Side-chain edits in a minibinder against an Asp23/Gls24 family protein

An exposed strand edge beside a helical surface poses a mixed chemical problem: a binder has to satisfy backbone hydrogen bonds, cover nonpolar side chains and accommodate the charges around them. The site examined here was of this kind, on an Asp23/Gls24 family envelope stress response protein from Bacillota.

Target sequence: MTTKIDNEYGSILISDNIVRTIASETAMTCYGIVGLAYKNLSDGFLMLLNKDNMSKGVKVYTKNNKIIIDLTVVLEYGTKIAVVCQNIIDTVKYSVENKTGLEVECVNVLVQDMRINEGK

Starting binder, 65 residues: DNYTLILLIAKKRSNLEKFAEKHGKPVLNWLRSQGMRVAVRREFDKKKGEWHFIIEKIDEGEDDN

Backbone model:
């Protein structure tokens, strides 16, 4: 799977895995996040991801030479969801734009669960 | 096996180098800071008449077996 941006001077192809890895690692640095999660669309099961597969919790789309990033997250119980999500959005957008030079249209954060992040 | 992480394409070498500065080098620096082994090369595709800037992941050990 590849993100492709075309312009009058040429083409830019970046593996979706790069964008997903940048986004997932950045998101995990944000306060209030327990982890990324994956919901299998075929069976609807939700899986909390570990360090080796956390990029699976990120989906990347292309629209009008910009990218859209969808994150599925589990947040720490007791956090203010709106504040935490806005910080994730801002931080991920900045990091992806800074590291890839691509323009991010938006970052969508889906909160699937709230958990106590004790001992993790 | 190597696989392509970034492919930048331009008809003119100068435009390719601008793409590389904006979209290639920042990703390369980040990938290497993460400990990923990557190869970087430039090549001219004779069939399409265009320049390519390529970053490939080099998987050690397991993928080479």
């Amino acid at each position: 799977m590849t993100t492709k941006i075309d312009n009058e001077y040429g083409s830019i192809l970046i593996s979706d895995n790069i964008v997903r890895t940048i986004a997932s690692e950045t998101a995990m640095t944000c306060y209030g996040i327990v982890g990324l999660a994956y919901k299998n669309l075929s069976d609807g099961f939700l899986m909390l991801l570990n360090k080796d597969n956390m990029s699976k919790g990120v989906k990347v789309y292309t629209k009008n030479n910009k990218i859209i990033i969808d994150l599925t997250v589990v947040l720490e119980y007791g956090t203010k969801i709106a504040v935490v999500c806005q910080n994730i959005i801002d931080t991920v957008k900045y990091s992806v734009e800074n590291k890839t030079g691509l323009e991010v249209e938006c970052v969508n954060v889906l909160v699937q669960d709230m958990r106590i992040n004790e001992g993790k | 096996d190597n696989y392509t992480l970034i492919l930048l394409i331009a008809k003119k070498r100068s435009n390719l180098e601008k793409f590389a500065e904006k979209h290639g080098k920042p990703v390369l620096n980040w990938l290497r800071s993460q400990g990923m082994r990557v190869a970087v090369r430039r090549e001219f595709d004779k069939k399409k008449g265009e320049w390519h800037f390529i970053i490939e992941k080099i998987d050690e050990g397991e993928d080479d077996n």

In the starting model, the binder's first strand paired with target residues S11 to S15, and its first helix ran from the target's Y9 loop to the helices bearing I18, I22 and K99. Each variant was made from the running best and compared with it. All structures and outcomes were computed rather than measured, and real binding may differ.

(1) The edit L5->K replaced a leucine in the binder's first strand that shared a backbone hydrogen bond with target S15 and rested against target I18. Next to the running best, the variant was predicted to bind worse, and it was set aside. K5 still bonded to S15 but lost I18, although binder Y3 and T4 picked up contacts nearby. A charged amine was probably a poor partner for the nonpolar I18.

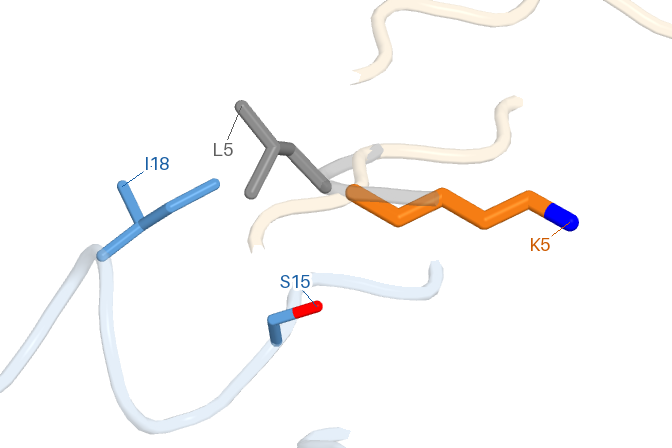
The L5->K edit beside target S15 and I18, with the old side chain in gray, the new one in orange and target residues in blue. These views use one predicted model apiece and draw its polar contacts as dashes; some don't hold up in repeat predictions, and the text doesn't count them.

(2) I6->K and Q34->R were made together. Binder I6, in the strand, lay against target I14, while Q34, in the helix, only grazed target E25. Judged against the running best, the pair greatly diminished predicted binding and was dropped. No reliable arrangement of the complex emerged. Burying a lysine against I14 was a plausible cause, but this variant did not separate the two edits.

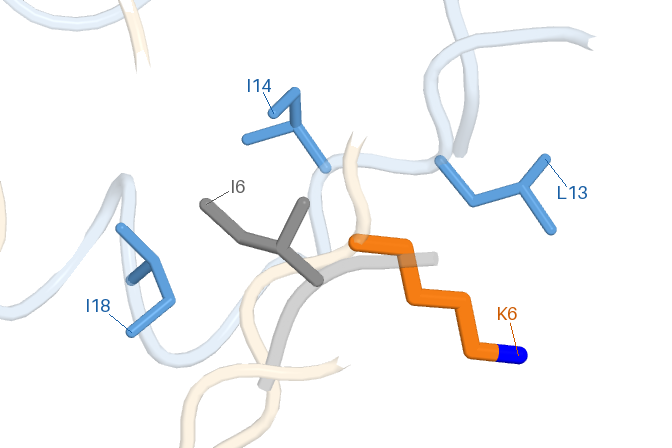
The I6->K edit with target L13, I14 and I18.

(3) L5->H exchanged the strand leucine that contacted target S15 and I18 for a histidine. The prediction was enhanced binding, and this became the running best. H5 kept both the backbone bond and the I18 contact, and binder H23 now also reached target L102. The ring may have covered I18 while offering a polar edge to water, though the unchanged contacts at position 5 did not explain the gain.

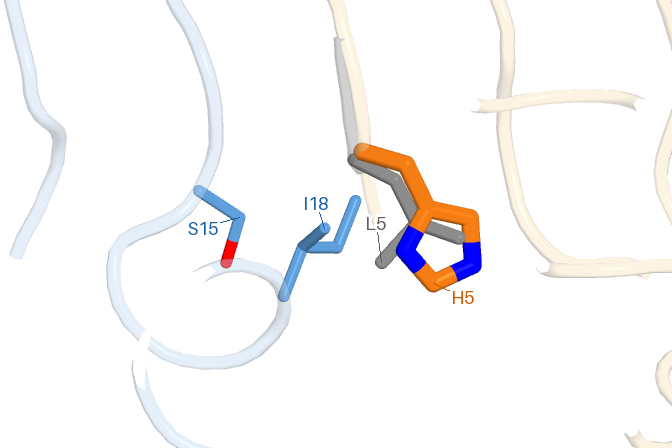
The L5->H edit with target S15 and I18.

(4) H23->Y altered a binder helix residue that sat against target I12, G101 and L102 and hydrogen-bonded to the backbone of T100. Beside the running best, the variant was modelled as binding far worse, so H23 stayed. The binder could not be placed with confidence. Tyrosine was probably too long to fit this recess and still make the hydrogen bond.

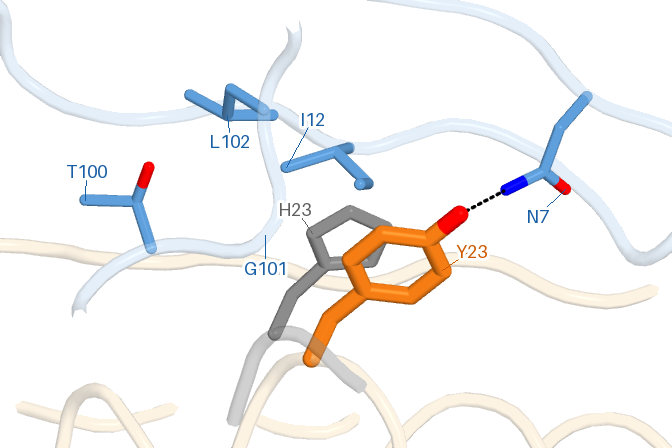
The H23->Y edit among target N7, I12, T100, G101 and L102.

(5) I6->L and Q34->K changed the strand residue resting on target I14 and the helix residue at the fringe of target E25. Measured against the running best in the model, they improved predicted binding, and both were carried forward. L6 remained on I14, and K34 formed a salt bridge with E25. The charge pair was an appealing explanation, but a better fit of leucine could also have contributed.

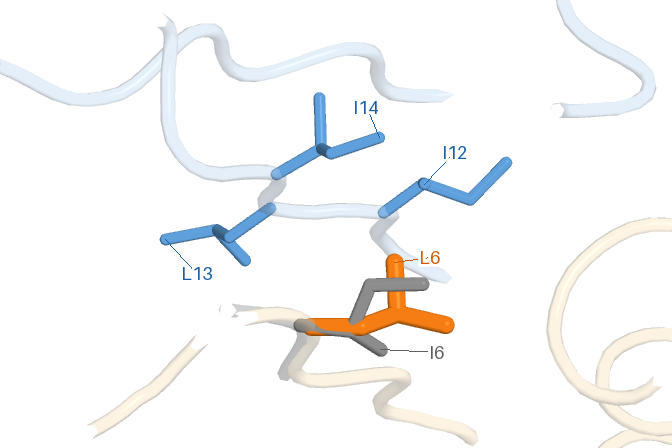
The I6->L edit with target I12, L13 and I14.

(6) L7->I moved the branch point of a strand side chain that touched target L13, a residue with which it also shared a backbone hydrogen bond. The computed result was reduced binding, and L7 was retained. I7 made both of the same contacts, which left the loss unexplained. Branching next to the backbone may have made the fit less comfortable.

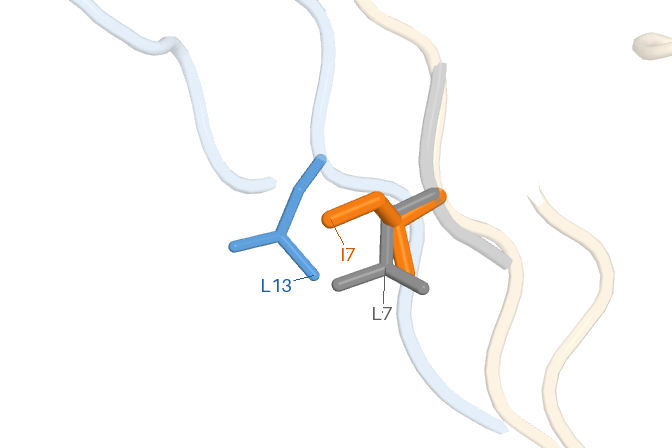
The L7->I edit beside target L13.

(7) V27->E put an acid in place of a helix valine that lay against target T100 and made a backbone hydrogen bond with target K99. Relative to the running best, the variant was expected to bind far worse and was discarded. The model gave no dependable pose. Even with K99 nearby, the cost of removing water from a carboxylate in such a closely packed spot was probably too high.

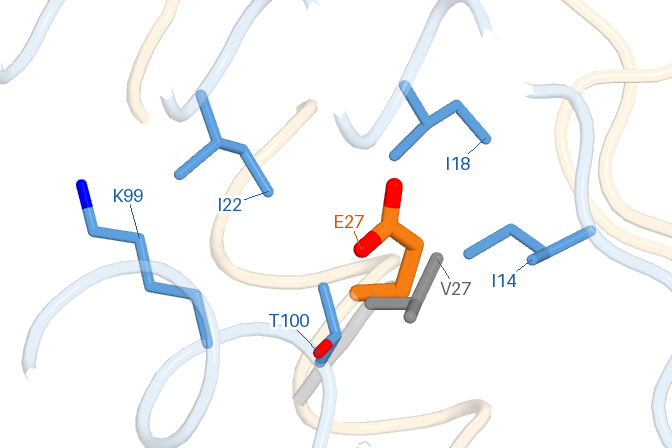
The V27->E edit among target I14, I18, I22, K99 and T100.

(8) L7->Y and P26->I were combined. Binder L7 paired with and touched target L13, and P26, in the helix, leaned on target K99. Judged against the running best, the edits sharply diminished predicted binding, and neither was kept. Both new residues preserved those contacts, but binder H23 lost target L102, and binder V27 lost its hold on K99 and T100. This suggested a shift of the helix, which could not be assigned to either edit alone.

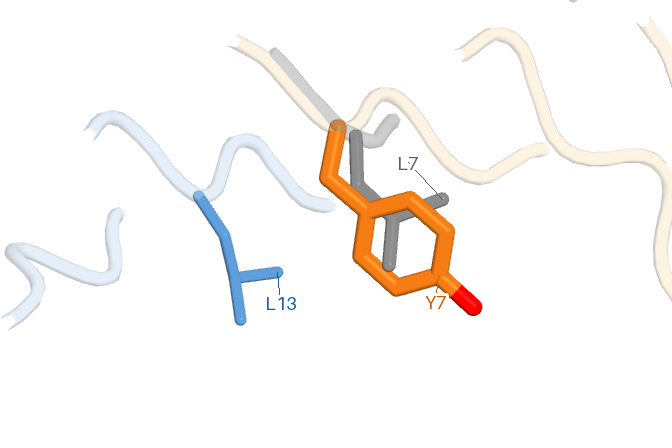
The L7->Y edit beside target L13.

(9) F19->L shrank a binder helix residue whose ring spanned target N7, Y9, G10, S11 and I12. The prediction was stronger binding, and the variant became the running best. L19 kept Y9, G10 and I12, and binder K18 came to rest on Y9, while binder L7 and I9 lost their packing against target L13 and S11, respectively. The smaller side chain perhaps let the helix settle better against the target loop.

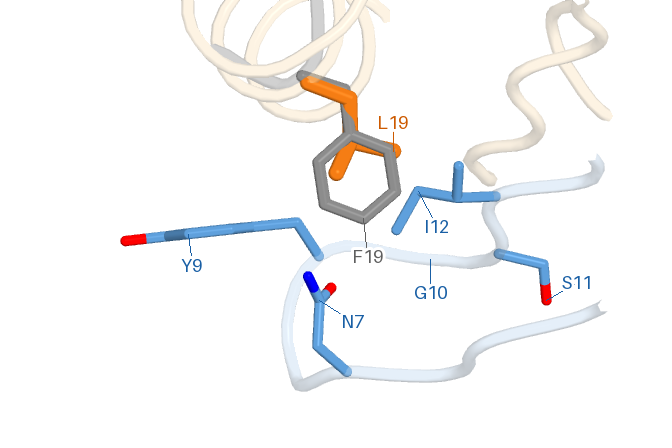
The F19->L edit with target N7, Y9, G10, S11 and I12.

(10) H5->M replaced the strand histidine that bonded to target S15 and covered I18. Next to the running best, the variant was predicted to bind about equally well, and H5 remained. M5 reproduced both contacts. The ring therefore seemed dispensable when a flexible, uncharged side chain could reach I18 instead.

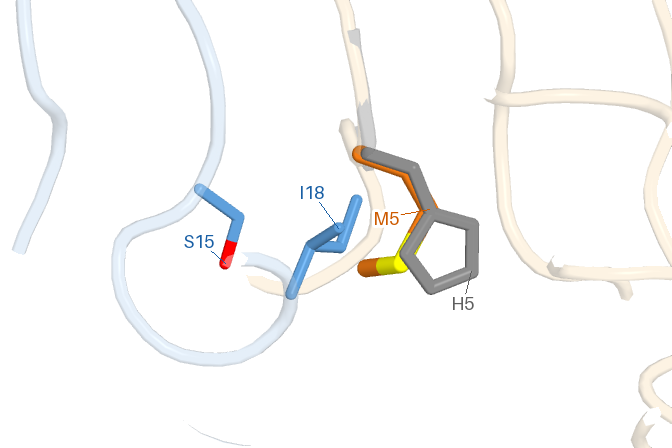
The H5->M edit with target S15 and I18.

(11) K18->R swapped one basic residue for another where the binder helix met target Y9. Against the running best, it made little difference to modelled binding and was not adopted. R18 also lay on Y9. Either long side chain could presumably rest along the aromatic ring while leaving its charge in water.

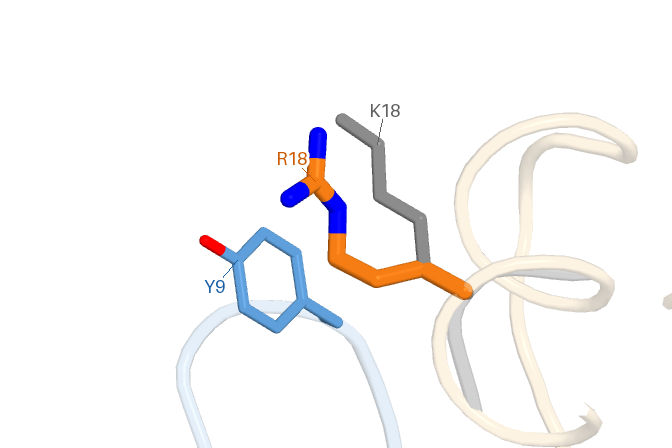
The K18->R edit beside target Y9.

(12) L7->F enlarged a strand residue that by now held target L13 only through the backbone. Predicted binding was essentially unchanged, so L7 stayed. F7 kept the hydrogen bond and restored side-chain contact with L13. There was apparently room for an aromatic ring, but the added contact brought no evident benefit.

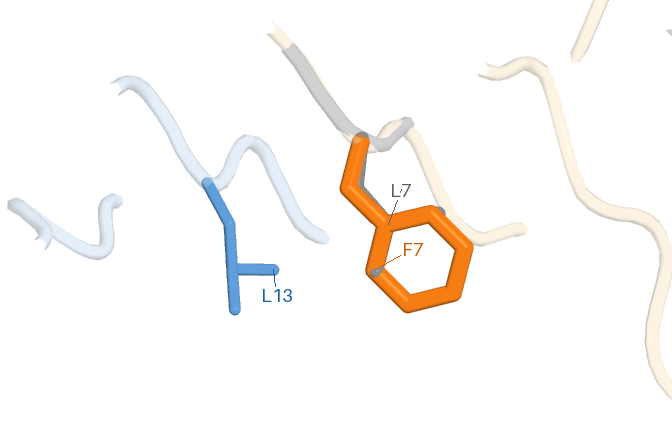
The L7->F edit beside target L13.

(13) H5->S and L19->M changed the strand residue at target S15 and I18 and the helix residue at target Y9, G10 and I12. Compared with the running best, the variant was computed to bind worse and was set aside. Those contacts persisted and M19 added target S11, but binder I9 lost target L13 and binder W30 lost I18. The short serine, the longer methionine or both may have loosened the neighbouring packing.

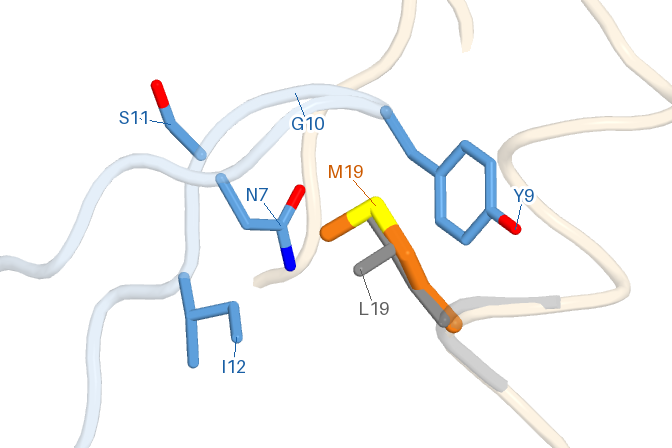
The L19->M edit with target N7, Y9, G10, S11 and I12.

(14) K34->R replaced the helix lysine that formed a salt bridge with target E25. Judged against the running best, it conferred no appreciable change in predicted binding, and K34 was retained. R34 made the same bridge, so either positive group seemed to serve. This tolerance also pointed to I6->K as the likelier source of the loss in variant 2.

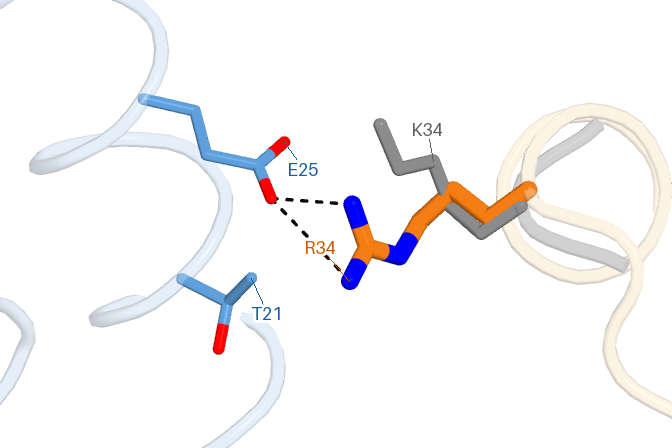
The K34->R edit with target T21 and E25.

(15) H23->N placed a small amide where the helix histidine touched target I12, G101 and L102 and bonded to the T100 backbone. The prediction was about the same binding, and H23 stayed. N23 kept I12 and hydrogen-bonded to the backbones of both T100 and G101, while binder P26 gained contact with T100. The new interactions may have offset the lost packing, consistent with a recess suited to compact polar residues.

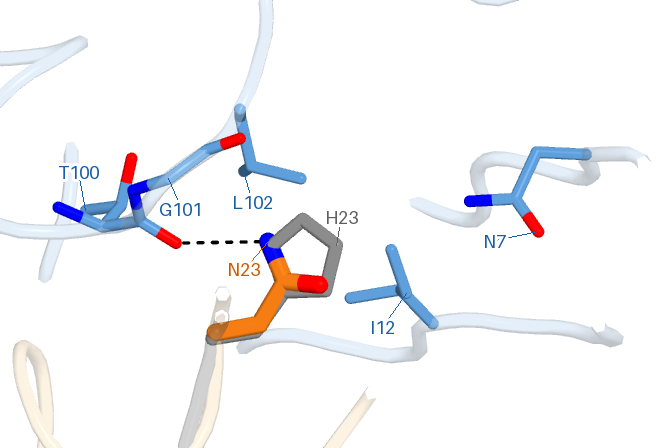
The H23->N edit among target N7, I12, T100, G101 and L102.

(16) Y3->Q and L7->D were introduced together. Binder Y3, in a loop, had no persistent contact with the target, and L7 shared a backbone bond with target L13. Next to the running best, the variant was predicted to bind far worse and was dropped. The binder took a different pose, in which neither new residue steadily touched the target. Aspartate is charged and a poor strand former, so it may have disrupted the pairing, although a role for Q3 was not excluded.

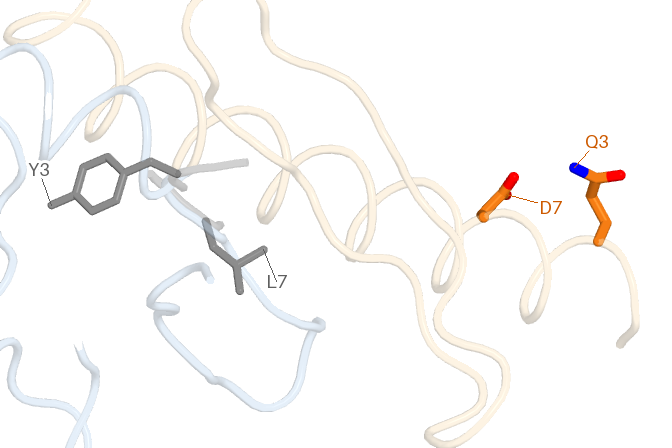
The L7->D and Y3->Q edits, with the old binder laid onto the new pose and no target residue near enough to be drawn.

(17) W30->E replaced a helix tryptophan that covered target I18, T21, I22 and K99. Against the running best, it left expected binding roughly unchanged, and W30 was kept. E30 still touched I22 and K99 and formed a salt bridge with the latter, though it sat near the like charge of target E25. The bridge plausibly compensated for the lost nonpolar coverage.

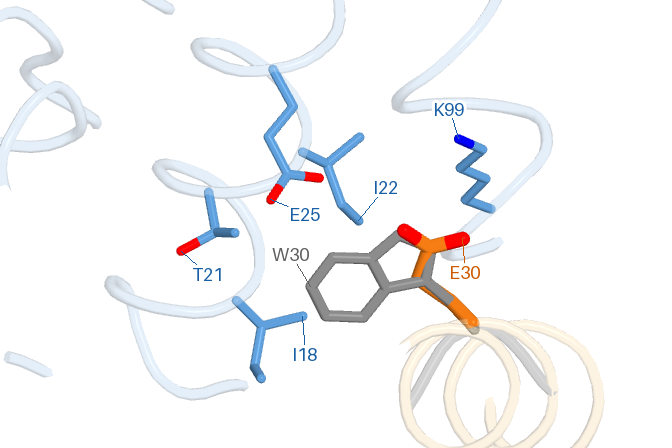
The W30->E edit among target I18, T21, I22, E25 and K99.

The best design overall was variant 9, carrying L5->H, I6->L, F19->L and Q34->K. It was predicted to bind far better than the start, and its interface was modelled with confidence.

Final sequence: DNYTHLLLIAKKRSNLEKLAEKHGKPVLNWLRSKGMRVAVRREFDKKKGEWHFIIEKIDEGEDDN

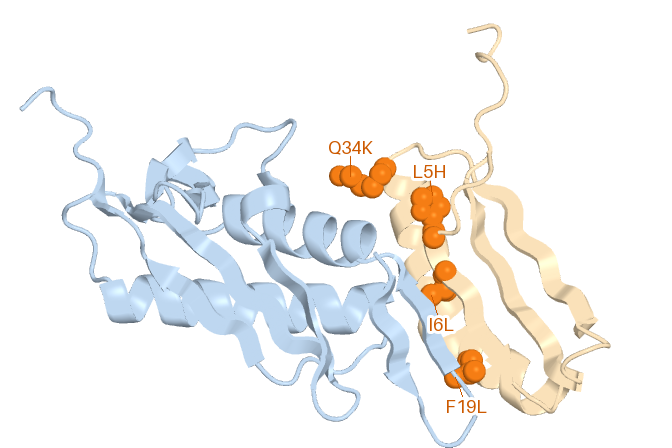
The whole final complex, with the target in pale blue, the binder in pale orange and side chains that differ from the start as orange spheres.

Taken together, the predictions favored a binder strand whose positions 5, 7 and 9 paired through the backbone with target S15, L13 and S11, with nonpolar residues at 6 and 8 resting on target I14 and I12. Histidine or methionine suited position 5 beside target I18, and leucine or phenylalanine suited position 7. Along the binder helix, they favored leucine over phenylalanine at 19, a compact hydrogen-bond donor such as histidine or asparagine at 23, and valine at 27 against target T100. Lysine or arginine served both at 18, on target Y9, and at 34, opposite target E25. Position 30 accepted either a broad aromatic ring or an acid paired with target K99.

The predictions argued against lysine at binder position 5 and isoleucine at 7, and strongly against tyrosine at 23 and glutamate at 27. Lysine at 6, aspartate or tyrosine at 7, isoleucine at 26, serine at 5 and methionine at 19 appeared only in unfavorable pairs, so their individual effects were less certain. In general, the models favored keeping the closely packed centre uncharged and placing charges at the rim, where the target offered a partner.